The target is a bacterial stress-response A/B barrel domain-containing protein.

Target sequence: MKTLKKIFFIATLFAFVSCNNTKPAGYYHVLLLEYDVNTPQTEMINDILHFKDISDVLDVAIGKIESNERNTITNFGYSIVLTFKDKQGLDNYLKHPYHIKTYNKYKPLIKAMYTADFEPLKMN

Starting minibinder sequence: SDSEAASDEAAAILKKSKNAEEAKEKLQAYIEEHGSEEAVFMVAANIYVFADEMEEKGEKPEDFYDAAFEILGGSDNEDVKELLEKIRTMRDN

Computed backbone of the complex, before any changes:
């Protein structure tokens, strides 16, 4: 009886500790990527999603670029968005061994890459 | 930037070198020509990543660990010192 209640309490506690970004994003790193067609896509996506394990990274999103009637860019397969507290957070991420490892692994497979980095503008 | 160029060059040297001695000589020459604080750190970080990848493949990275200490052991950069301590810990285990 006591052991079973403790297990349910622990499981409930882990459910409350969900992977949500709770800090306001102060700096954005946006990429448009096209990889060679033979790239192991599932492995690449999973490796990139683990950028969230880097302490300076607030959030990671990666997705396939959808076509629409507004003439979106069609020569890129994926977009990646990473968020940070500030530009120093981006600089720390770029120097992090896990980022360097992942970049070195997939760099030979990159056909095209464009990057946009920015601090969000604020209403006043 | 100096950091991006240093990272790419260090990775290329490590990949293309026949052994740790050749890598050490080329990395030392790079640092002598491009020895900004950022470049030195990126050399250290790429050696660490390369050695970690060797271990993942079941290869023996000890000669590359030795090269890192010979090139970078006198560094005053705290981030380089931290990387070297991680390397020392991996070697001892």
């Amino acid at each position: 009886m006591k052991t079973l209640k403790k297990i349910f309490f622990i499981a409930t506690l882990f459910a409350f500790v969900s992977c949500n970004n709770t800090k306001p994003a102060g700096y954005y790193h946006v990429l448009l990527l096209e990889y060679d067609v033979n790239t192991p896509q599932t492995e690449m996506i999973n490796d990139i999603l683990h950028f969230k394990d880097i302490s300076d990274v607030l959030d990671v999103a990666i997705g396939k670029i959808e076509s629409n009637e507004r003439n979106t860019i069609t020569n890129f397969g994926y977009s990646i968005v990473l968020t940070f507290k500030d530009k120093q957070g981006l600089d720390n991420y770029l120097k992090h061994p896990y980022h360097i490892k992942t970049y070195n692994k997939y760099k030979p497979l990159i056909k095209a890459m464009y990057t946009a980095d920015f601090e969000p503008l604020k209403m006043n | 930037s100096d950091s991006e160029a240093a990272s790419d060059e260090a990775a290329a040297i490590l990949k293309k070198s026949k052994n740790a001695e050749e890598a050490k000589e080329k990395l030392q020459a790079y640092i002598e020509e491009h020895g900004s604080e950022e470049a030195v750190f990126m050399v250290a970080a790429n050696i660490y990543v390369f050695a970690d990848e060797m271990e993942e493949k079941g290869e023996k990275p000890e000669d590359f660990y030795d090269a890192a200490f010979e090139i970078l052991g006198g560094s005053d950069n705290e981030d380089v010192k931290e990387l070297l301590e991680k390397i020392r810990t991996m070697r001892d285990n």

All the structures and effects we will discuss come from computation, and none has been measured in an experiment.

## Mutant 1

We begin with A11E, F41M, Y48W and E56R. In the starting binder, Ala11 grazes the target's Asn104, Phe41 rests against its Lys95, Tyr48 lies on its Pro97, and Glu56 forms a salt bridge with its Lys101.

Together, these replacements are predicted to weaken binding greatly, and no reliable bound structure emerges. Putting a positive arginine opposite a lysine is a plausible cause, but we cannot separate it from the other changes. The starting sequence remains our working design.

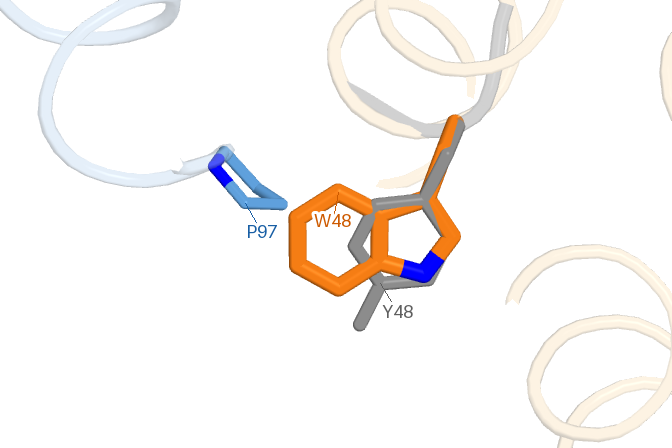
Y48W near target Pro97, overlaid on the starting pose, with the old side chain in gray, the new one in orange and target residues in blue. Throughout, dashed lines are the polar contacts of just the one model drawn; the text counts only contacts that most of the models share.

## Mutant 2

Next comes D8G alone. Asp8, in the binder's first helix, makes a salt bridge with target Lys107.

After D8G, the predicted affinity is much lower, and the binder cannot be placed with confidence. Glycine removes the charge and also tends to loosen a helix, so either effect could be responsible. We keep Asp8.

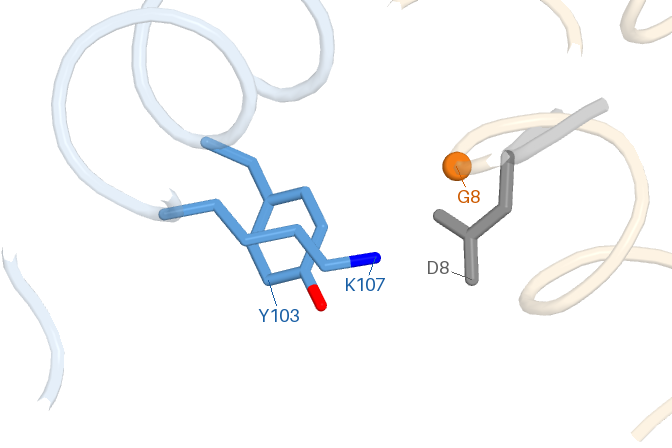
D8G with target Tyr103 and Lys107.

## Mutant 3

Now take E53M, in the binder's third helix, where Glu53 leans against target Lys101.

In the model, E53M appears to improve binding to the target. Met53 lies against the same lysine. A lysine has a long hydrocarbon stem beneath its charged tip, and a flexible, nonpolar methionine probably suits that stem better than glutamate does. This mutant becomes the working design.

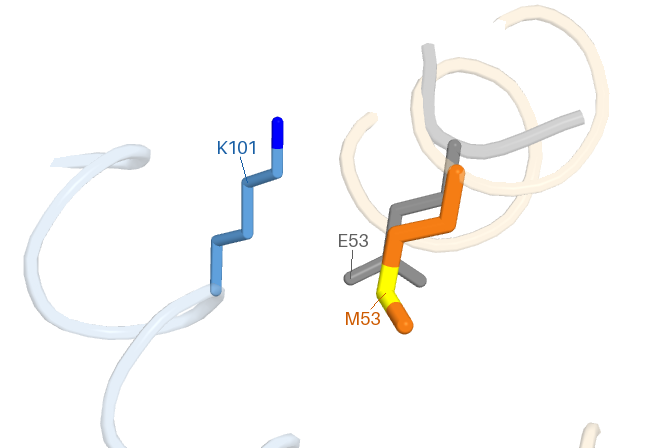
E53M beside target Lys101.

## Mutant 4

Here we combine D8N, M42I, Y48M and E56I. The binder's Asp8 and Glu56 pair with target Lys107 and Lys101, while its Met42 and Tyr48 cover target Lys95 and Pro97.

This set is expected to weaken binding severely, leaving no dependable pose. Neither asparagine nor isoleucine can form a salt bridge, which may explain the loss, although the altered packing could also contribute. We discard the set.

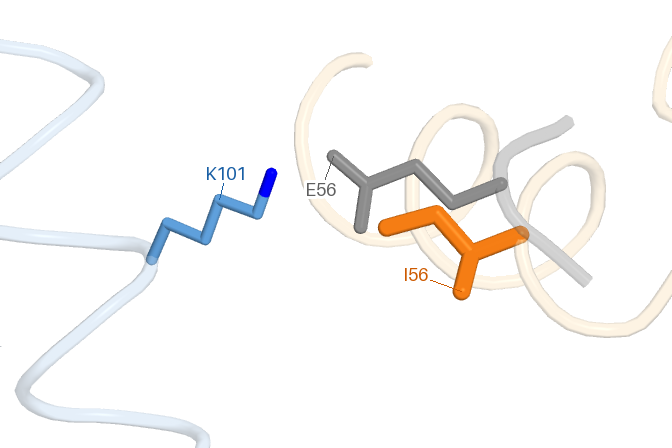
E56I near target Lys101, overlaid on the working design's pose.

## Mutant 5

Consider A11L, F41L, V49I and D52E. Binder Ala11 is at the edge of target Asn104, and Phe41 is against target Lys95. The binder's Val49 nestles among the target's Pro97, Ile100 and Lys101, and its Asp52 forms a salt bridge with that same Lys101.

After these replacements, the computed affinity is far lower, with no convincing complex to inspect. V49I and D52E each add just one carbon, which could crowd a close fit, but no single replacement can be blamed. The working design stands.

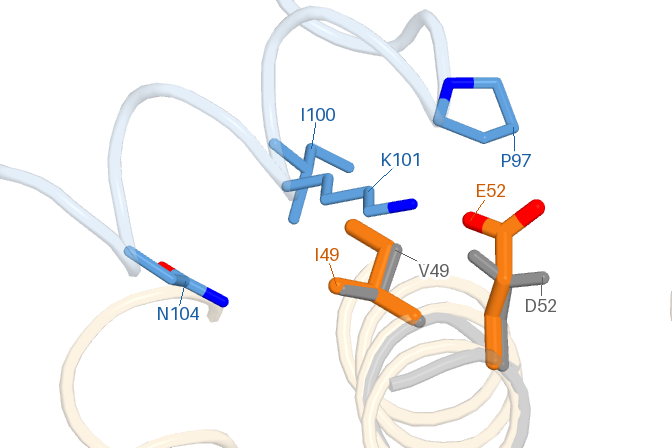
V49I and D52E, overlaid on the working design's pose, with target Pro97, Ile100, Lys101 and Asn104.

## Mutant 6

This mutant carries E4M, A11Y, A51I and P61A. Of the original binder residues, only Ala11 meets the target, brushing Asn104. Glu4, Ala51 and Pro61 make no lasting contact.

The combination appears to improve modelled binding. Met4 now reaches the target's Leu94, His99 and Tyr103, and Tyr11 settles against its Asn104. Binder Met42 also picks up target Ile100, while Ile51 and Ala61 stay out of the interface. Added packing from the first helix is the likely explanation, though the credit belongs to the group. We carry the whole set forward.

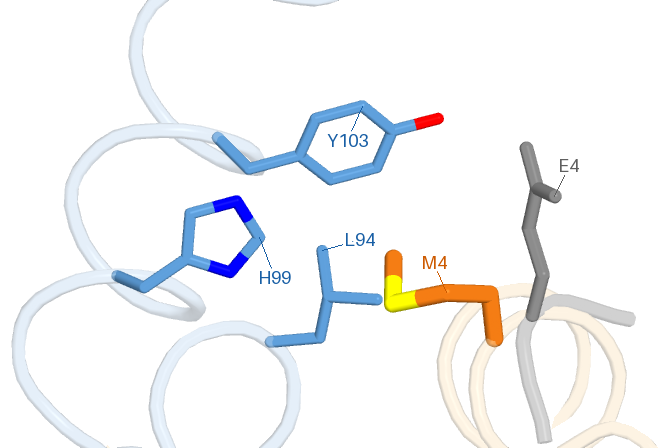
E4M with target Leu94, His99 and Tyr103.

## Mutant 7

We turn to N46H and D52E. The binder's Asn46 hydrogen-bonds to target Asn104, and its Asp52 pairs with target Lys101.

The pair is predicted to weaken binding sharply, and the model finds no trustworthy arrangement. The histidine ring may be too bulky, or the longer glutamate may misplace its charge. D52E was also in mutant 5, which makes it a suspect without settling the matter. Neither replacement is kept.

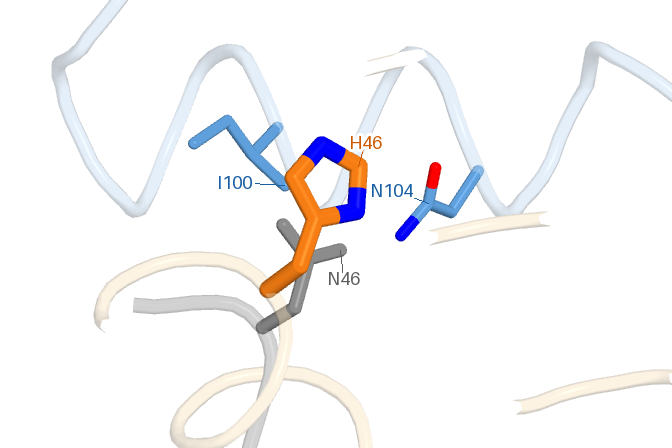
N46H with target Ile100 and Asn104.

## Mutant 8

What about V49A on its own? Binder Val49 fits against the target's Pro97, Ile100 and Lys101.

After V49A, the expected affinity is much lower. Ala49 still touches Ile100 and Lys101 but no longer reaches Pro97. Elsewhere, binder Met4 loses target Tyr103, while binder Tyr11 gains a hydrogen bond to the backbone of target Asn104 and binder Asp52 presses against target Lys101. These gains evidently do not compensate, suggesting that valine's branched side chain fills an important space. Val49 stays.

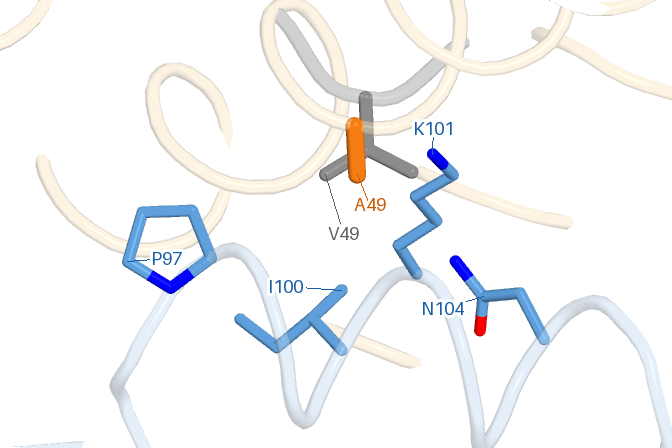
V49A with target Pro97, Ile100, Lys101 and Asn104.

## Mutant 9

Next we have E38K and M53I, both in the binder's third helix. Glu38 only skims target Lys95, and Met53 lies along target Lys101.

By prediction, the pair appears to impair binding to the target. Lys38 makes no stable contact, while Ile53 still meets Lys101. A positive charge near Lys95 may be unwelcome, or the shorter, branched isoleucine may follow the lysine stem less well than methionine. We keep neither.

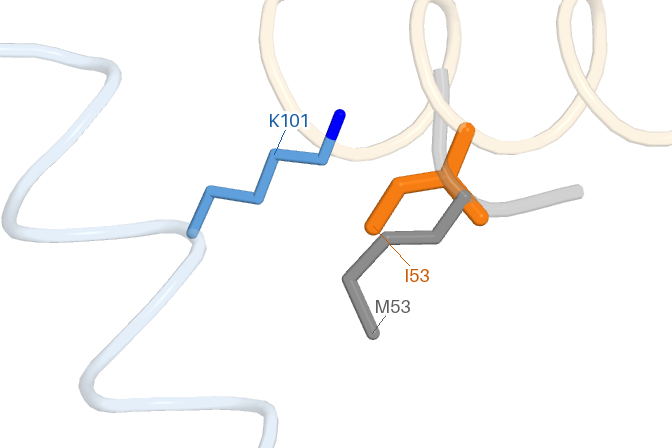
M53I beside target Lys101.

## Mutant 10

Now we try E38N with E56D. Binder Glu38 has its marginal contact with target Lys95, and binder Glu56 has its salt bridge to target Lys101.

These replacements have essentially no effect on predicted binding. Asn38 hydrogen-bonds to Lys95, and Asp56 preserves the salt bridge. Position 56 seems to tolerate either acid, although opposing effects of the two replacements could be cancelling. The working design is unchanged.

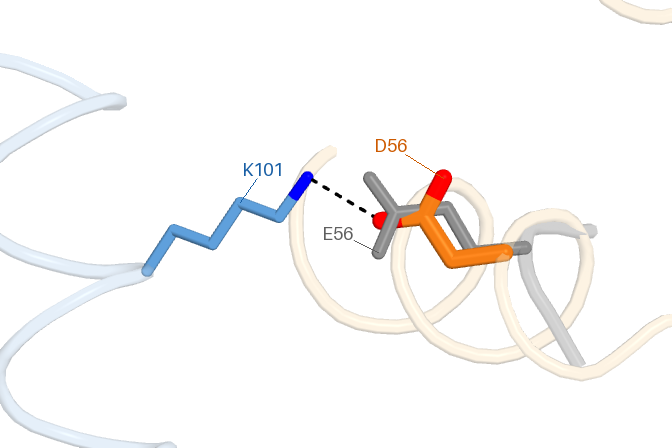
E56D with target Lys101.

## Mutant 11

The replacement here is F50H. Phe50 belongs to the binder's third helix but has no persistent contact with the target.

After F50H, the computed affinity is about the same. His50 does not engage the target either, which probably explains the indifference. Binder Tyr11 gains a contact with target Lys107, without evident benefit. We retain Phe50.

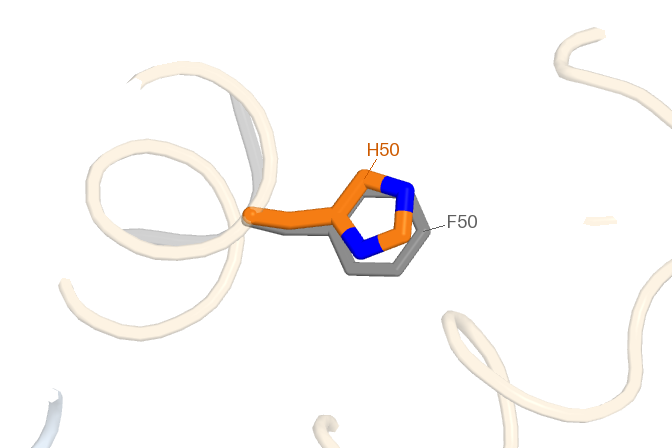
F50H, with no target residue close enough to be drawn.

## Mutant 12

Take A6L together with A45V. The binder's Ala6 makes no regular contact, and its Ala45 just reaches target Ile100.

In the prediction, these replacements appear to improve binding. Leu6 remains off the interface, but Val45 fits against the target's Pro97 and Ile100. Binder Met4 gains target Ile100 and binder Asp8 comes to rest on target Tyr103, while the hydrogen bond from binder Asn46 to target Asn104 disappears. Valine probably fills a nonpolar gap that alanine left open, though we cannot exclude a contribution from Leu6. Both enter the working design.

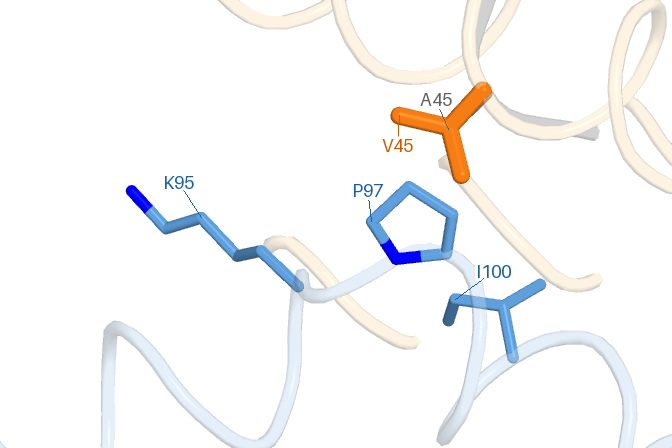
A45V with target Lys95, Pro97 and Ile100.

## Mutant 13

We move to S3Q, near the start of the binder's first helix, where Ser3 touches target Lys95.

S3Q is predicted to have little or no effect on binding. Gln3 hydrogen-bonds to the backbone of target Asp91 instead, and binder Met4 loses its contact with target Ile100. The gain and the losses may roughly balance. We stay with Ser3.

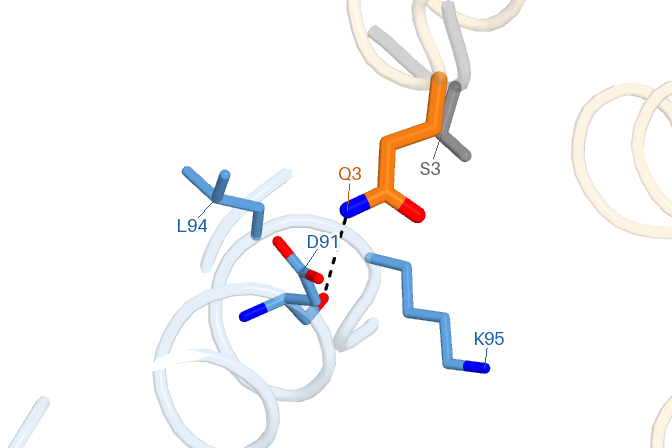
S3Q with target Asp91, Leu94 and Lys95.

## Mutant 14

Here E56Y is the only change. Binder Glu56 is still paired with target Lys101.

After E56Y, the modelled affinity is lower. Tyr56 makes only a glancing contact with target Glu43, and binder Asp8 no longer rests on target Tyr103. The ring apparently finds nothing to make up for the lost salt bridge, so we keep the glutamate.

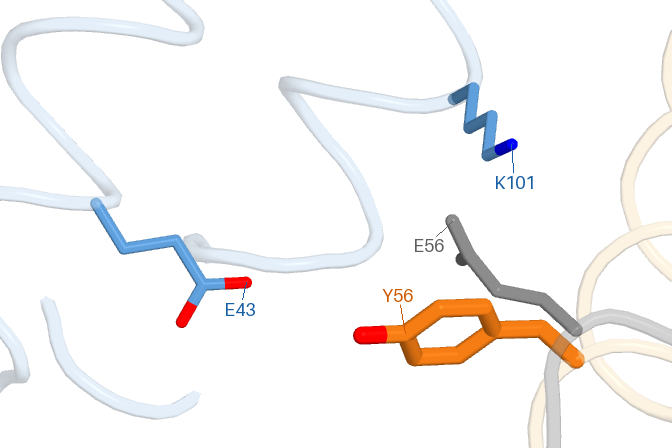
E56Y with target Glu43 and Lys101.

## Mutant 15

At the same position we try E56K, replacing the binder's acidic partner for target Lys101 with a base.

E56K appears to impair binding in the calculation. Lys56 brings its positive charge close to that of Lys101. Binder Met53 loses its contact with that target lysine, and binder Val49 loses target Pro97, although binder Asn46 regains its hydrogen bond to target Asn104. Repulsion probably disturbs the neighbouring packing. Along with the aspartate and tyrosine results, this points to a preference for negative charge here. Glu56 stays.

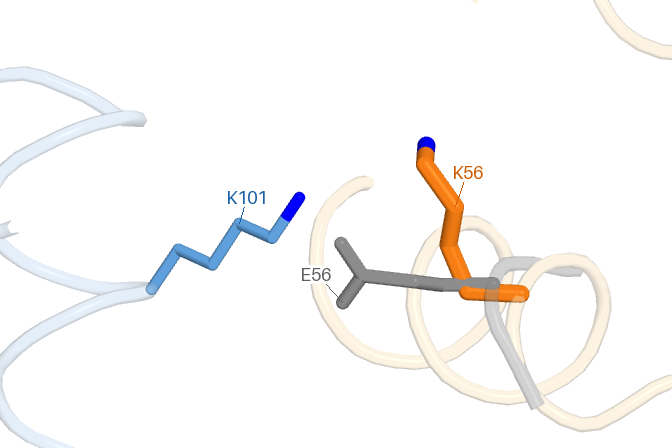
E56K beside target Lys101.

## Mutant 16

Now consider S7F. Ser7, in the binder's first helix, lightly touches target Ile100.

S7F is predicted to weaken binding drastically, and no credible pose remains. With no new contacts to examine, we can only infer that the ring is too large for the space. A light contact need not mean that there is room to grow. We keep Ser7.

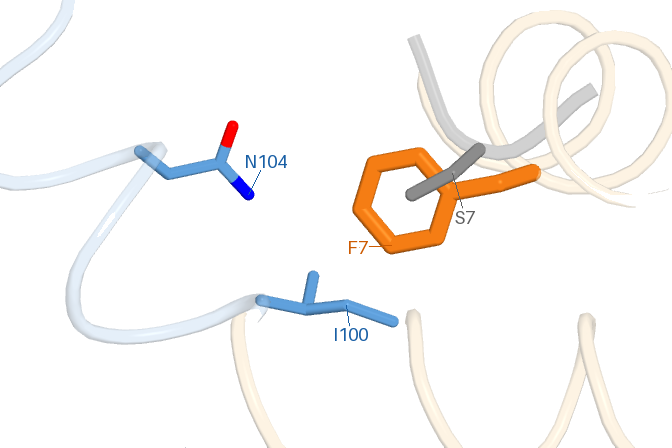
S7F with target Ile100 and Asn104.

## Mutant 17

This mutant combines S3G, Y48K, D52E and E56P. The binder's Ser3 touches target Lys95, its Tyr48 covers target Pro97, and its Asp52 and Glu56 both form salt bridges with target Lys101.

After these replacements, the predicted affinity is far lower, and the binding mode is unresolved. There are several possible causes: Lys48 trades an aromatic ring for a positive charge near a lysine-rich surface, Pro56 removes an acid and can disrupt the helix, and D52E is present again. None is adopted.

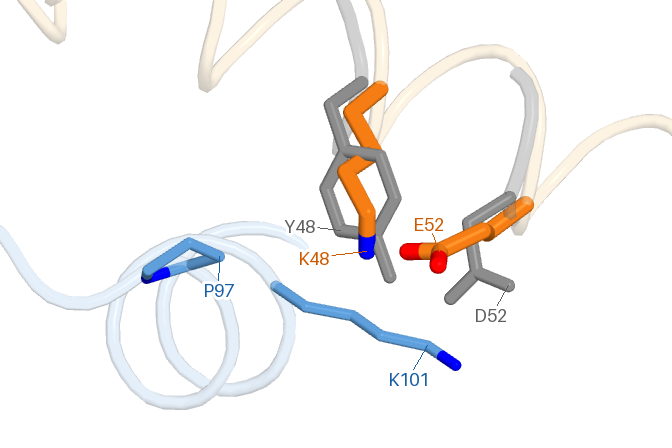
D52E and Y48K, overlaid on the working design's pose, with target Pro97 and Lys101.

## Mutant 18

We pair F41W with V49A. Binder Phe41 lies against target Lys95, and binder Val49 sits among the target's Pro97, Ile100 and Lys101.

The pair appears to impair predicted binding. Trp41 hydrogen-bonds to the backbone of Lys95 and reaches Pro97, but Ala49 keeps only Lys101. Binder Asn46 recovers its bond to target Asn104, while binder Asp8 loses its packing against target Tyr103. As in mutant 8, shrinking Val49 is the likely cost. The drop is smaller here, perhaps because Trp41 or the previously adopted Val45 supplies nearby packing. We keep the working design.

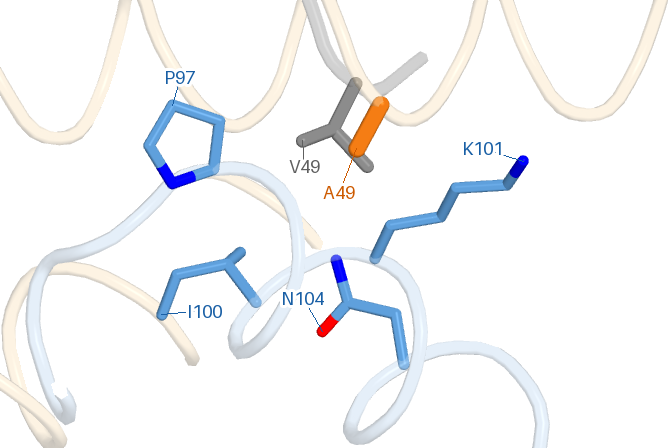
V49A with target Pro97, Ile100, Lys101 and Asn104.

## The resulting design

The best design overall is mutant 12, which carries E4M, A6L, A11Y, A45V, A51I, E53M and P61A. It is predicted to bind far better than the starting design, and its interface is modelled with confidence.

Final sequence: SDSMALSDEAYAILKKSKNAEEAKEKLQAYIEEHGSEEAVFMVAVNIYVFIDMMEEKGEKAEDFYDAAFEILGGSDNEDVKELLEKIRTMRDN

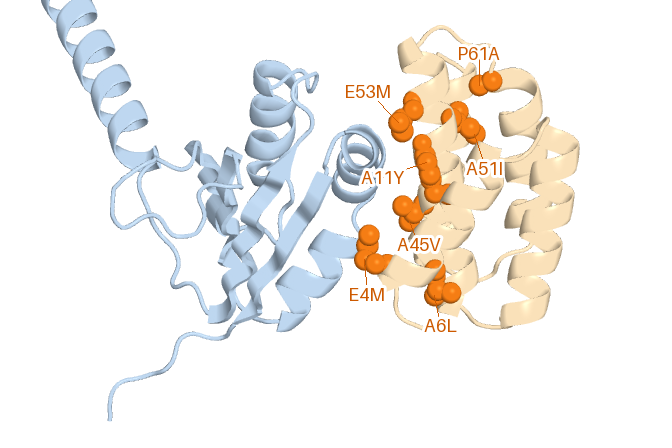
The whole final complex, with the target in pale blue, the binder in pale orange and the side chains that differ from the start as orange spheres.

So what does this target want? It presents a helical surface with a nonpolar centre, Pro97 and Ile100, bordered by lysines. At that centre, the predictions favor snug hydrophobic packing from the binder's Val45 and Val49, with Tyr48 over the proline. From the binder's first helix, Met4 covers the target's Leu94, His99, Ile100 and Tyr103, and Tyr11 lies on its Asn104. Met4, Tyr11 and Val45 each arrived alongside other replacements, so their individual worth is inferred.

For the target's lysines, the predictions favor acids at the tips and nonpolar side chains along the stems. Binder Asp8 pairs with Lys107 and also hydrogen-bonds to target Tyr103. Binder Asp52 and Glu56 pair with Lys101, and aspartate seems acceptable at 56 too. Binder Met53 lies across Lys101 and Lys105. Binder Ser3, Phe41 and Met42 rest against Lys95, which forms a salt bridge with binder Glu38 in the final model.

The predictions argue against glycine at binder position 8, a bulky ring at 7, alanine at 49 and giving up the negative charge at 56. Glutamate at 52 also deserves caution, although it was never tried alone. Extra hydrogen bonds bring no clear benefit in these mutants. What the predictions favor is a well-filled nonpolar centre with the surrounding salt bridges intact.